The starting design was a 119-residue nanobody directed against acylphosphatase. No experiments informed this work: the structures and the effects on binding were all predicted by computation.

Target sequence: MERVTAVARGRVQGVGYRYYVSECAHATGIHGWVKNEPDGTVRIVAESSPAALDDFIRLAHARNDPVIRVDEITVEKGQATGEFHGFRVSW

Starting nanobody: QVQLQESGGGLVQPGGSLRLSCAASGFTSNTRFMSWVRQAPGEGREWVSTILWGNERTYYADSVKGRFTIARDNVKNTLYLLMDSLKSDDTAVYYCARRLGYSPRGIYWGQGTQVTVSS

Modelled complex:
Amino acid sequence: MERVTAVARGRVQGVGYRYYVSECAHATGIHGWVKNEPDGTVRIVAESSPAALDDFIRLAHARNDPVIRVDEITVEKGQATGEFHGFRVSW
Amino acid sequence: QVQLQESGGGLVQPGGSLRLSCAASGFTSNTRFMSWVRQAPGEGREWVSTILWGNERTYYADSVKGRFTIARDNVKNTLYLLMDSLKSDDTAVYYCARRLGYSPRGIYWGQGTQVTVSS
């Protein structure tokens, strides 16, 4: 059980990215949250197995999407707390 | 044009087995994953299982781990859900879902197949 804190940069706000991330999380059993940041980035906090988190981050790049453009995701790994029981889109 | 058609549902006794199929018509190379989702009467939708398109890694809800297996046949463009050790709590309409790569409307749903587990 691991935690990642990820920051996505690019055309990621106002384009449905947070909902797409939420769908990916539900599909892979990831718990945590996603929110827009005032600087135009999207922050993601996710907890799961290392393999599930790797798949989730790969999906979060949204490759070949005609509307969402993720230029970079910065990932920091840490220890899971187990505090999350679902995945939510936050403010 | 993408169409999804589920089949294989029915009435089964507790402890029994079923295999659900989801036939995908229409070709698309931009699928990100496919999932099974179920909805019991009067309940919200509950995610059951997912298979990722690229690496074929599989994921399961805790309620079905060890009993259900998701699989796909790349030649037939068919997704399966193999259900063993069925319980009354598994009674639901089971939907196949396909997540395409474009947003915001990238999920396509089938019409569902009824699974009823009753003695």

Residues are numbered sequentially along each chain, not by an antibody scheme. The nanobody lay across two target helices and an adjoining loop. Its Phe33 (CDR1), Trp47 (framework) and Thr50 (CDR2) gathered around target Ala27, while CDR2 residues Leu52, Asn55, Arg57 and Tyr59 surrounded target Asp55. From CDR3, Arg99 formed a salt bridge with target Glu23, and Ser103 reached the target loop at Asp65. This design was the initial baseline.

## Step 1: T50L

Binder Thr50 rested against target Ala27 and hydrogen-bonded to its backbone. Replacing it with leucine was predicted to be strongly deleterious, and the variant could not be placed reliably. Leucine is larger and has no hydroxyl, so it probably both lost the bond and crowded the helix.

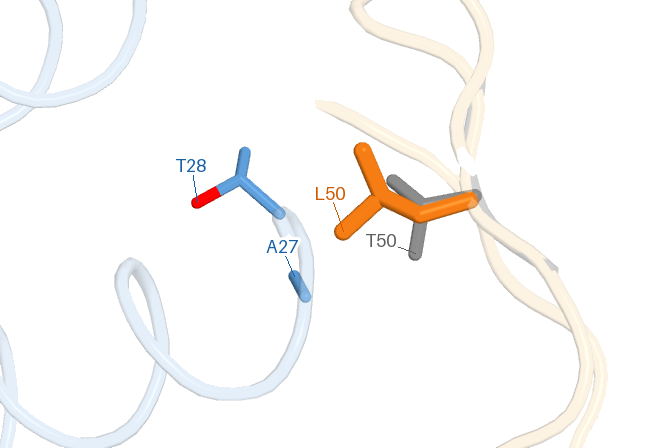
T50L laid onto the baseline pose, with the old side chain gray, the new one orange, and target Ala27 and Thr28 blue. Each close-up shows one of several predicted models, with close polar atoms joined by dashes; a bond that most other predictions lack is treated as absent in the text.

## Step 2: N55Y

N55Y replaced the CDR2 asparagine that hydrogen-bonded to target Asp55. The variant was inferior by the score and was set aside. Its binding geometry was uncertain, but a bulky ring may have been unable to reproduce the short amide's bond.

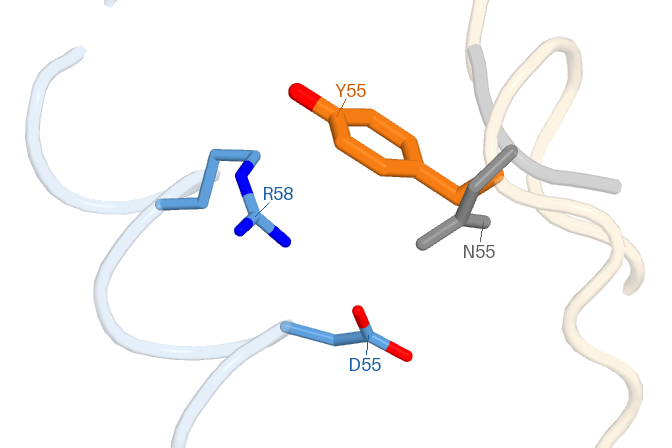
N55Y laid onto the baseline pose beside target Asp55 and Arg58.

## Step 3: R57Y and Y59R

Two CDR2 residues traded identities. Arg57 had formed a salt bridge with target Asp55, while Tyr59 had hydrogen-bonded to that aspartate and packed against it and target Thr28 and Ala52. The exchange was expected to reduce affinity sharply. No dependable pose emerged. Since composition was unchanged, the placement of the charge and the ring apparently mattered.

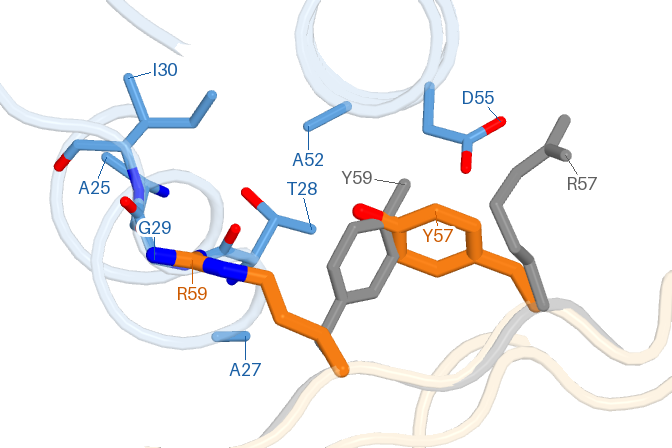
R57Y and Y59R laid onto the baseline pose near target Thr28, Ala52 and Asp55.

## Step 4: R32F and F33L

In CDR1, Arg32 touched target Tyr20 and Ala62 and bonded to the backbone of Arg63, while binder Phe33 covered target Cys24, Ala27 and Leu59. Together, R32F and F33L were predicted to be deleterious. The new contacts could not be trusted. Leucine may have filled the hydrophobic patch less fully, though neither mutation was tested alone.

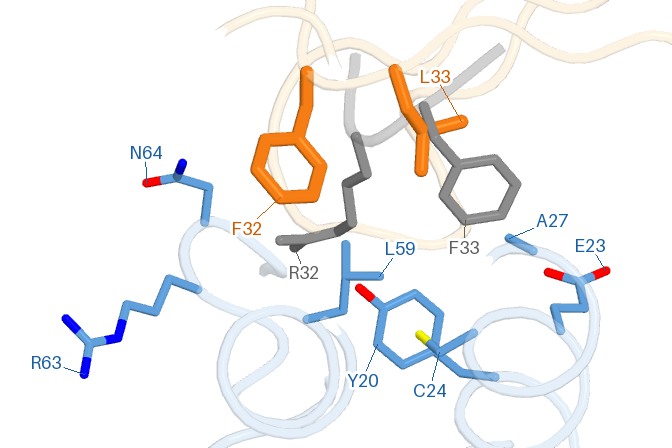
R32F and F33L with target residues including Tyr20, Cys24, Ala27 and Leu59.

## Step 5: G101R

Gly101 in CDR3, which only grazed target Asp65, became arginine. This variant was superior by the score and replaced the starting design as the baseline. Arg101 made only glancing contact with target Asn64 and Asp65, while binder Arg99 gained packing against target Glu23. A positive charge near the aspartate may have helped, but these sparse contacts did not settle the cause.

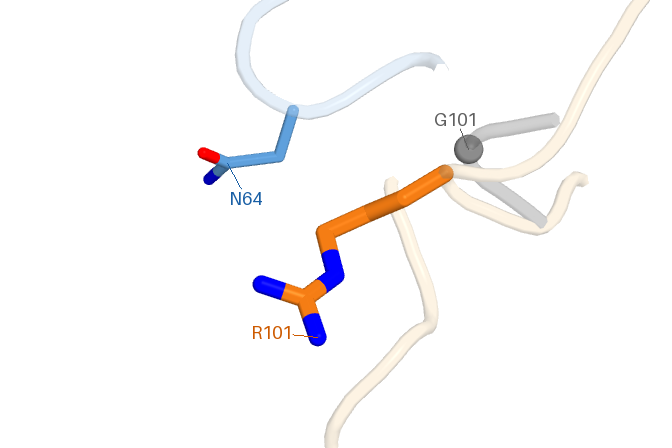
G101R beside target Asn64.

## Step 6: R32L and Y102R

In the new baseline, binder Arg32 packed against target Tyr20 and Ala62 and hydrogen-bonded to Tyr20 and the Arg63 backbone. Tyr102 in CDR3 leaned on target Pro66. Combining R32L with Y102R was expected to enhance affinity, and both were carried forward.

Leu32 stayed against target Tyr20, Arg102 brushed target Asp65 and Pro66, and binder Phe33 lost its packing with target Cys24 and Leu59. The contacts therefore did not explain the gain. Leucine may have suited the aromatic surface, or arginine the nearby negative charge.

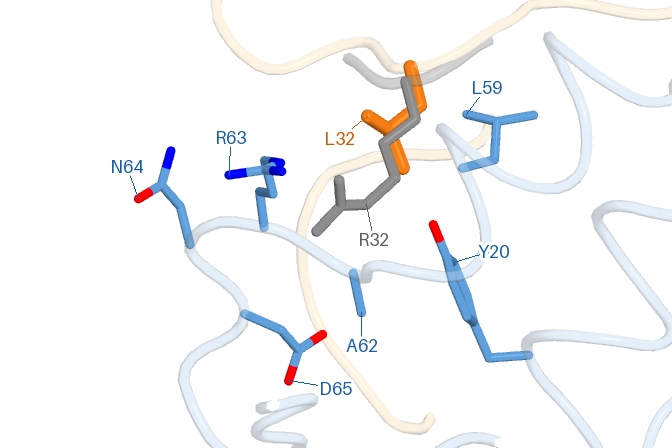
R32L among target Tyr20, Leu59, Ala62 and Arg63.

## Step 7: L52N and P104N

Asparagine replaced both Leu52 in CDR2, which lay against target Asp55, and Pro104 in CDR3, which had no lasting target contact. By the score, the result was far inferior. The nanobody adopted a different pose, with Asn52 bonding to target Glu23 and Asn104 still unengaged. Losing either leucine's packing or proline's restraint on the loop could have unsettled the original arrangement.

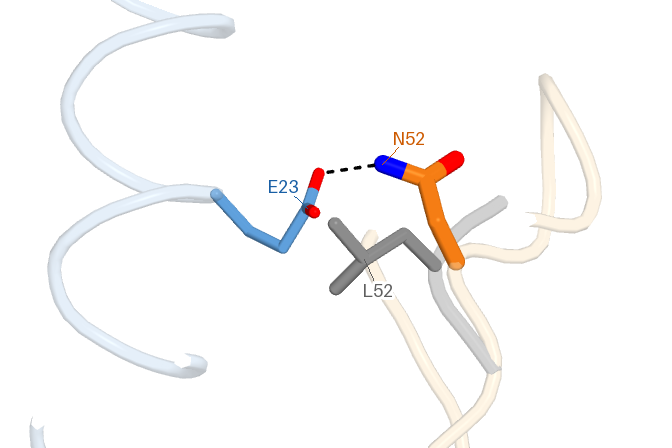
L52N near target Glu23, with the old binder laid onto the new pose.

## Step 8: R99K

Binder Arg99 packed against target Tyr20 and Glu23 and paired with the glutamate's charge. The change to lysine was predicted to be deleterious. Lys99 kept both the packing and the salt bridge, so no lost contact accounted for this. Arginine's flat guanidinium group may fit better beside a ring and a carboxylate.

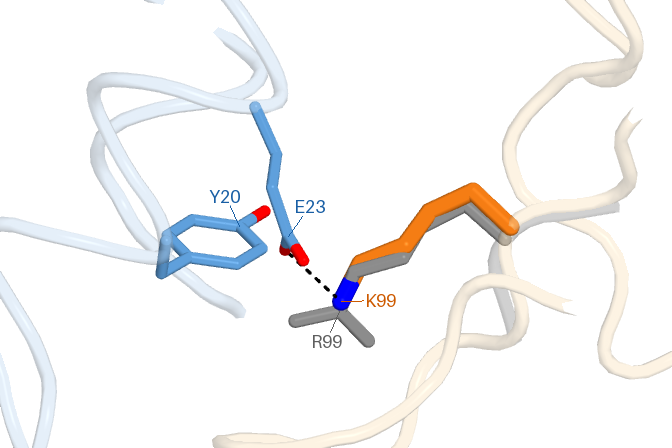
R99K with target Tyr20 and Glu23.

## Step 9: N55H

Binder Asn55, still hydrogen-bonded to target Asp55, was changed to histidine. A large reduction in affinity was expected, and no credible pose was obtained. As with tyrosine, a ring seemed a poor substitute for the compact amide, even one capable of hydrogen bonding.

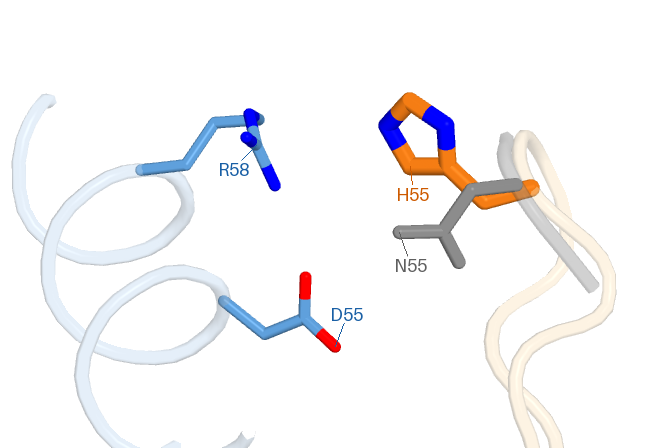
N55H with target Asp55 and Arg58.

## Step 10: G54E and R101G

Gly54 in CDR2 had no regular partner on the target, and binder Arg101 by now only skimmed target Arg63. G54E, together with a return to glycine at 101, was predicted to be beneficial, and the variant became the baseline.

Glu54 lightly touched target Arg58 and Arg63, and Gly101 grazed the target loop from Asn64 to Pro66. Binder Phe33 regained target Leu59 and binder Arg102 settled onto target Pro66, although binder Tyr59 lost its packing with target Asp55. Attraction between the glutamate and the arginines was plausible, but could not be separated from the freedom glycine gave CDR3.

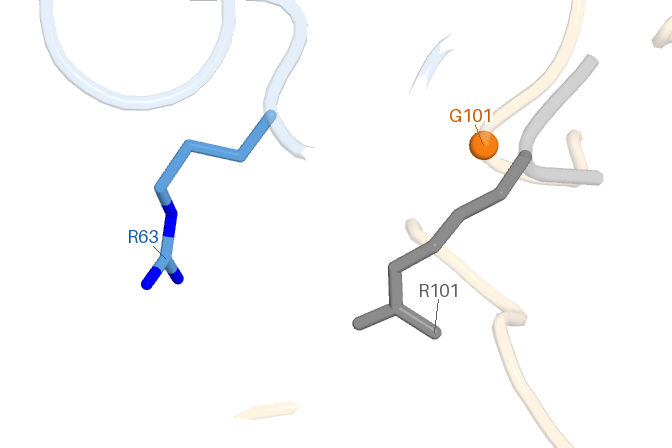
R101G near target Arg63.

## Step 11: N55R and S103N

Binder Asn55 bonded to target Asp55, and binder Ser103 held target Asp65 through backbone and side-chain hydrogen bonds while touching Ile68. With N55R and S103N, the design was markedly inferior by the score.

Arg55 formed salt bridges with target Asp54 and Asp55 but came close to the like-charged target Arg58. Asn103 merely brushed target Pro66, and binder Phe33 and Arg102 lost their recently gained packing. Repulsion or the loosened hold on the loop probably outweighed the new salt bridges.

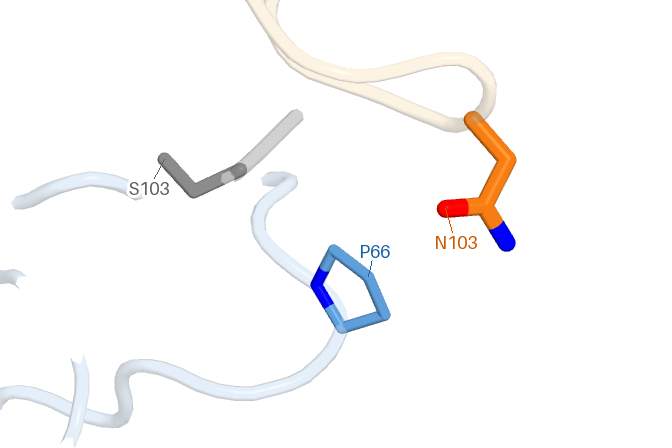
S103N near target Pro66, with the old binder laid onto the new pose.

## Step 12: Y59L

Binder Tyr59 lay against target Thr28 and Ala52 and hydrogen-bonded to Asp55. Leucine here was expected to reduce affinity greatly. The variant had no well-defined placement, presumably because leucine offered neither the broad ring nor the hydroxyl needed to span both helices.

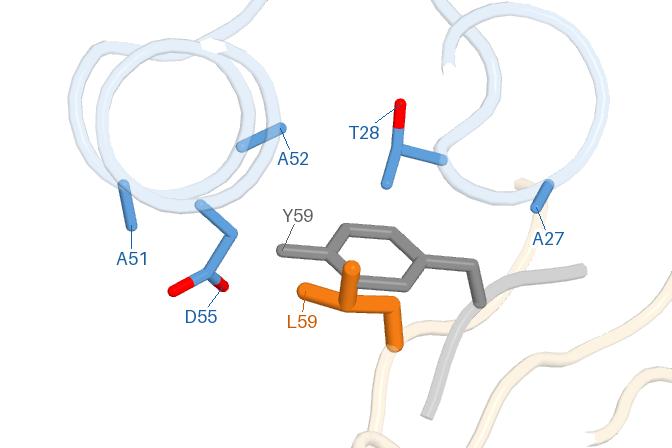
Y59L among target Ala27, Thr28, Ala51, Ala52 and Asp55.

## Step 13: F33Y and S103E

F33Y added a hydroxyl to the binder ring covering target Cys24, Ala27 and Leu59, and S103E replaced the serine bonded to target Asp65. The pair was predicted to be deleterious.

Tyr33 lost target Cys24, and Glu103 made no stable contact. CDR3 rearranged its interactions: Arg105 gained a salt bridge with target Asp65, Arg102 moved from target Pro66 to Asn64, and Arg99 lost packing with target Glu23. The aspartate may have repelled Glu103, and the hydroxyl may have been unwelcome on a nonpolar patch.

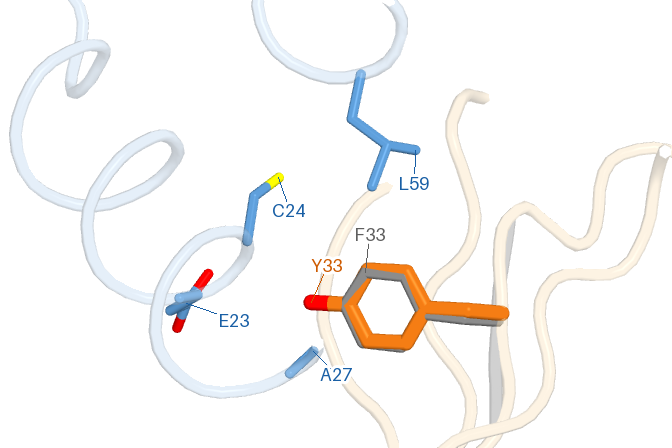
F33Y with target Glu23, Cys24, Ala27 and Leu59.

## Step 14: R99Y and G101R

Tyrosine replaced binder Arg99, the salt-bridge partner of target Glu23, and arginine replaced binder Gly101 at the edge of the target loop. The score placed this variant as far inferior to the baseline.

Tyr99 packed against target Tyr20 and Glu23 without the salt bridge, and Arg101 only skimmed the loop. Binder Ser103 lost its bonds to target Asp65, and binder Phe33 lost target Leu59. Binder Arg105 engaged target Asp65 and the Val15 backbone, apparently too little to compensate.

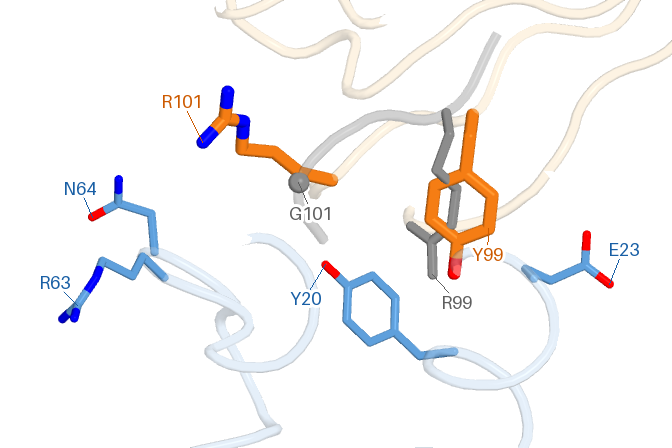
R99Y and G101R with target Tyr20, Glu23, Arg63 and Asn64.

## Step 15: L52I and R57S

Binder Leu52 and Arg57 both pressed against target Asp55, the arginine also forming a salt bridge. Changing them to isoleucine and serine was expected to reduce affinity. Ile52 made only faint contacts, Ser57 hydrogen-bonded to the aspartate, and binder Tyr59 regained packing there. A neutral bond may have been worth less than the charge pair, or isoleucine's branching may have fitted poorly.

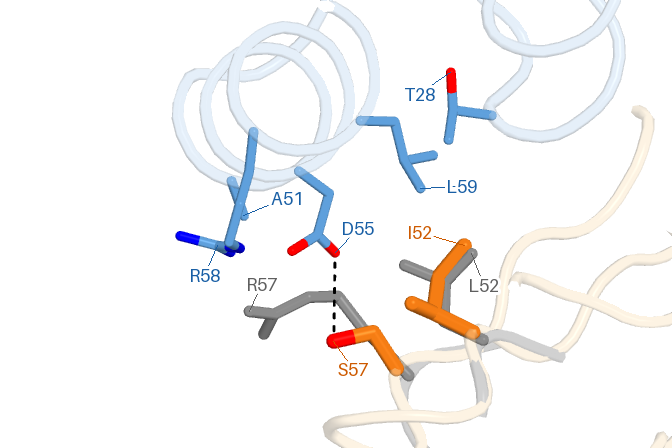
L52I and R57S near target Thr28, Asp55, Arg58 and Leu59.

## Step 16: R99Y

Binder Arg99, which contacted target Tyr20 and Glu23, was changed to tyrosine on its own. The mutation was predicted to be deleterious. Tyr99 kept the packing, and binder Ile107 gained contact with target Glu23, but the salt bridge disappeared, as did the side-chain bond from binder Ser103 to target Asp65. The lost charge probably contributed, although lysine had shown that charge alone was insufficient. The larger decline in step 14 suggested that Arg101 was harmful alongside Tyr99.

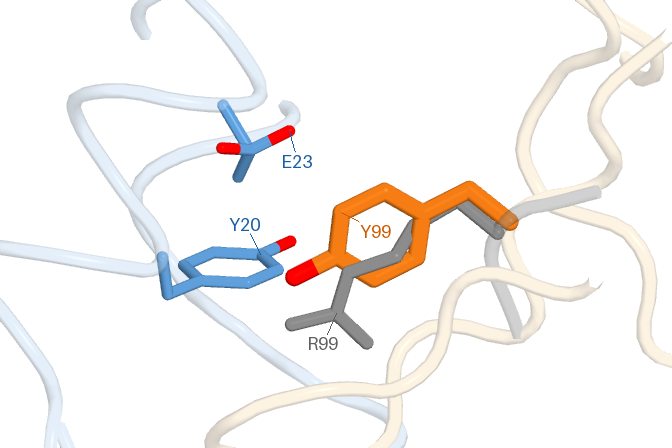
R99Y with target Tyr20 and Glu23.

## The resulting design

The best design was the baseline from step 10, which carried R32L, G54E and Y102R, with position 101 back at glycine. It was far superior to the start by the score, and its interface was predicted with confidence.

Final nanobody: QVQLQESGGGLVQPGGSLRLSCAASGFTSNTLFMSWVRQAPGEGREWVSTILWENERTYYADSVKGRFTIARDNVKNTLYLLMDSLKSDDTAVYYCARRLGRSPRGIYWGQGTQVTVSS

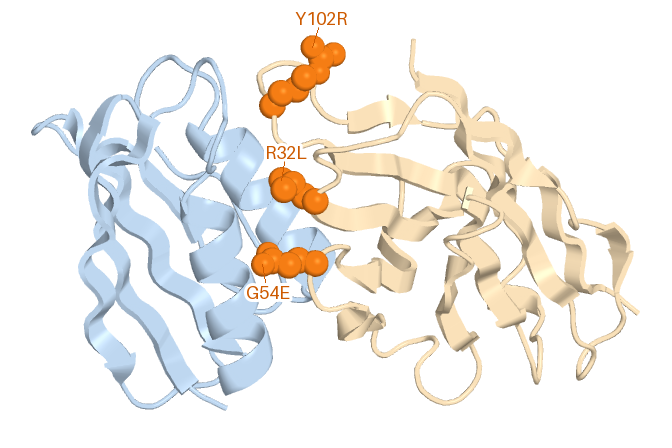
The final complex, with the target pale blue, the binder pale orange, and the side chains that differ from the start as orange spheres.

The predictions favored a binder that surrounded target Asp55 with a leucine at 52, a compact amide at 55, an arginine at 57 and a tyrosine at 59. Around target Ala27, they favored a small hydrogen-bonding threonine at 50 and a nonpolar phenylalanine at 33, next to the unvaried Trp47. In CDR3, arginine at 99 suited target Tyr20 and Glu23 better than lysine or tyrosine, and a small serine at 103 held target Asp65.

The predicted gains lay around this core, in binder Leu32 against target Tyr20, Glu54 near the target's arginines and Arg102 on target Pro66, though each arrived with a second mutation. The preference at binder position 101 seemed to depend on context. The predictions argued against rings at 55, leucine at 50 or 59, and swapping 57 with 59. Less certainly, because the changes came in pairs, they also disfavored replacing Phe33, Leu52 or Arg57, or enlarging Ser103.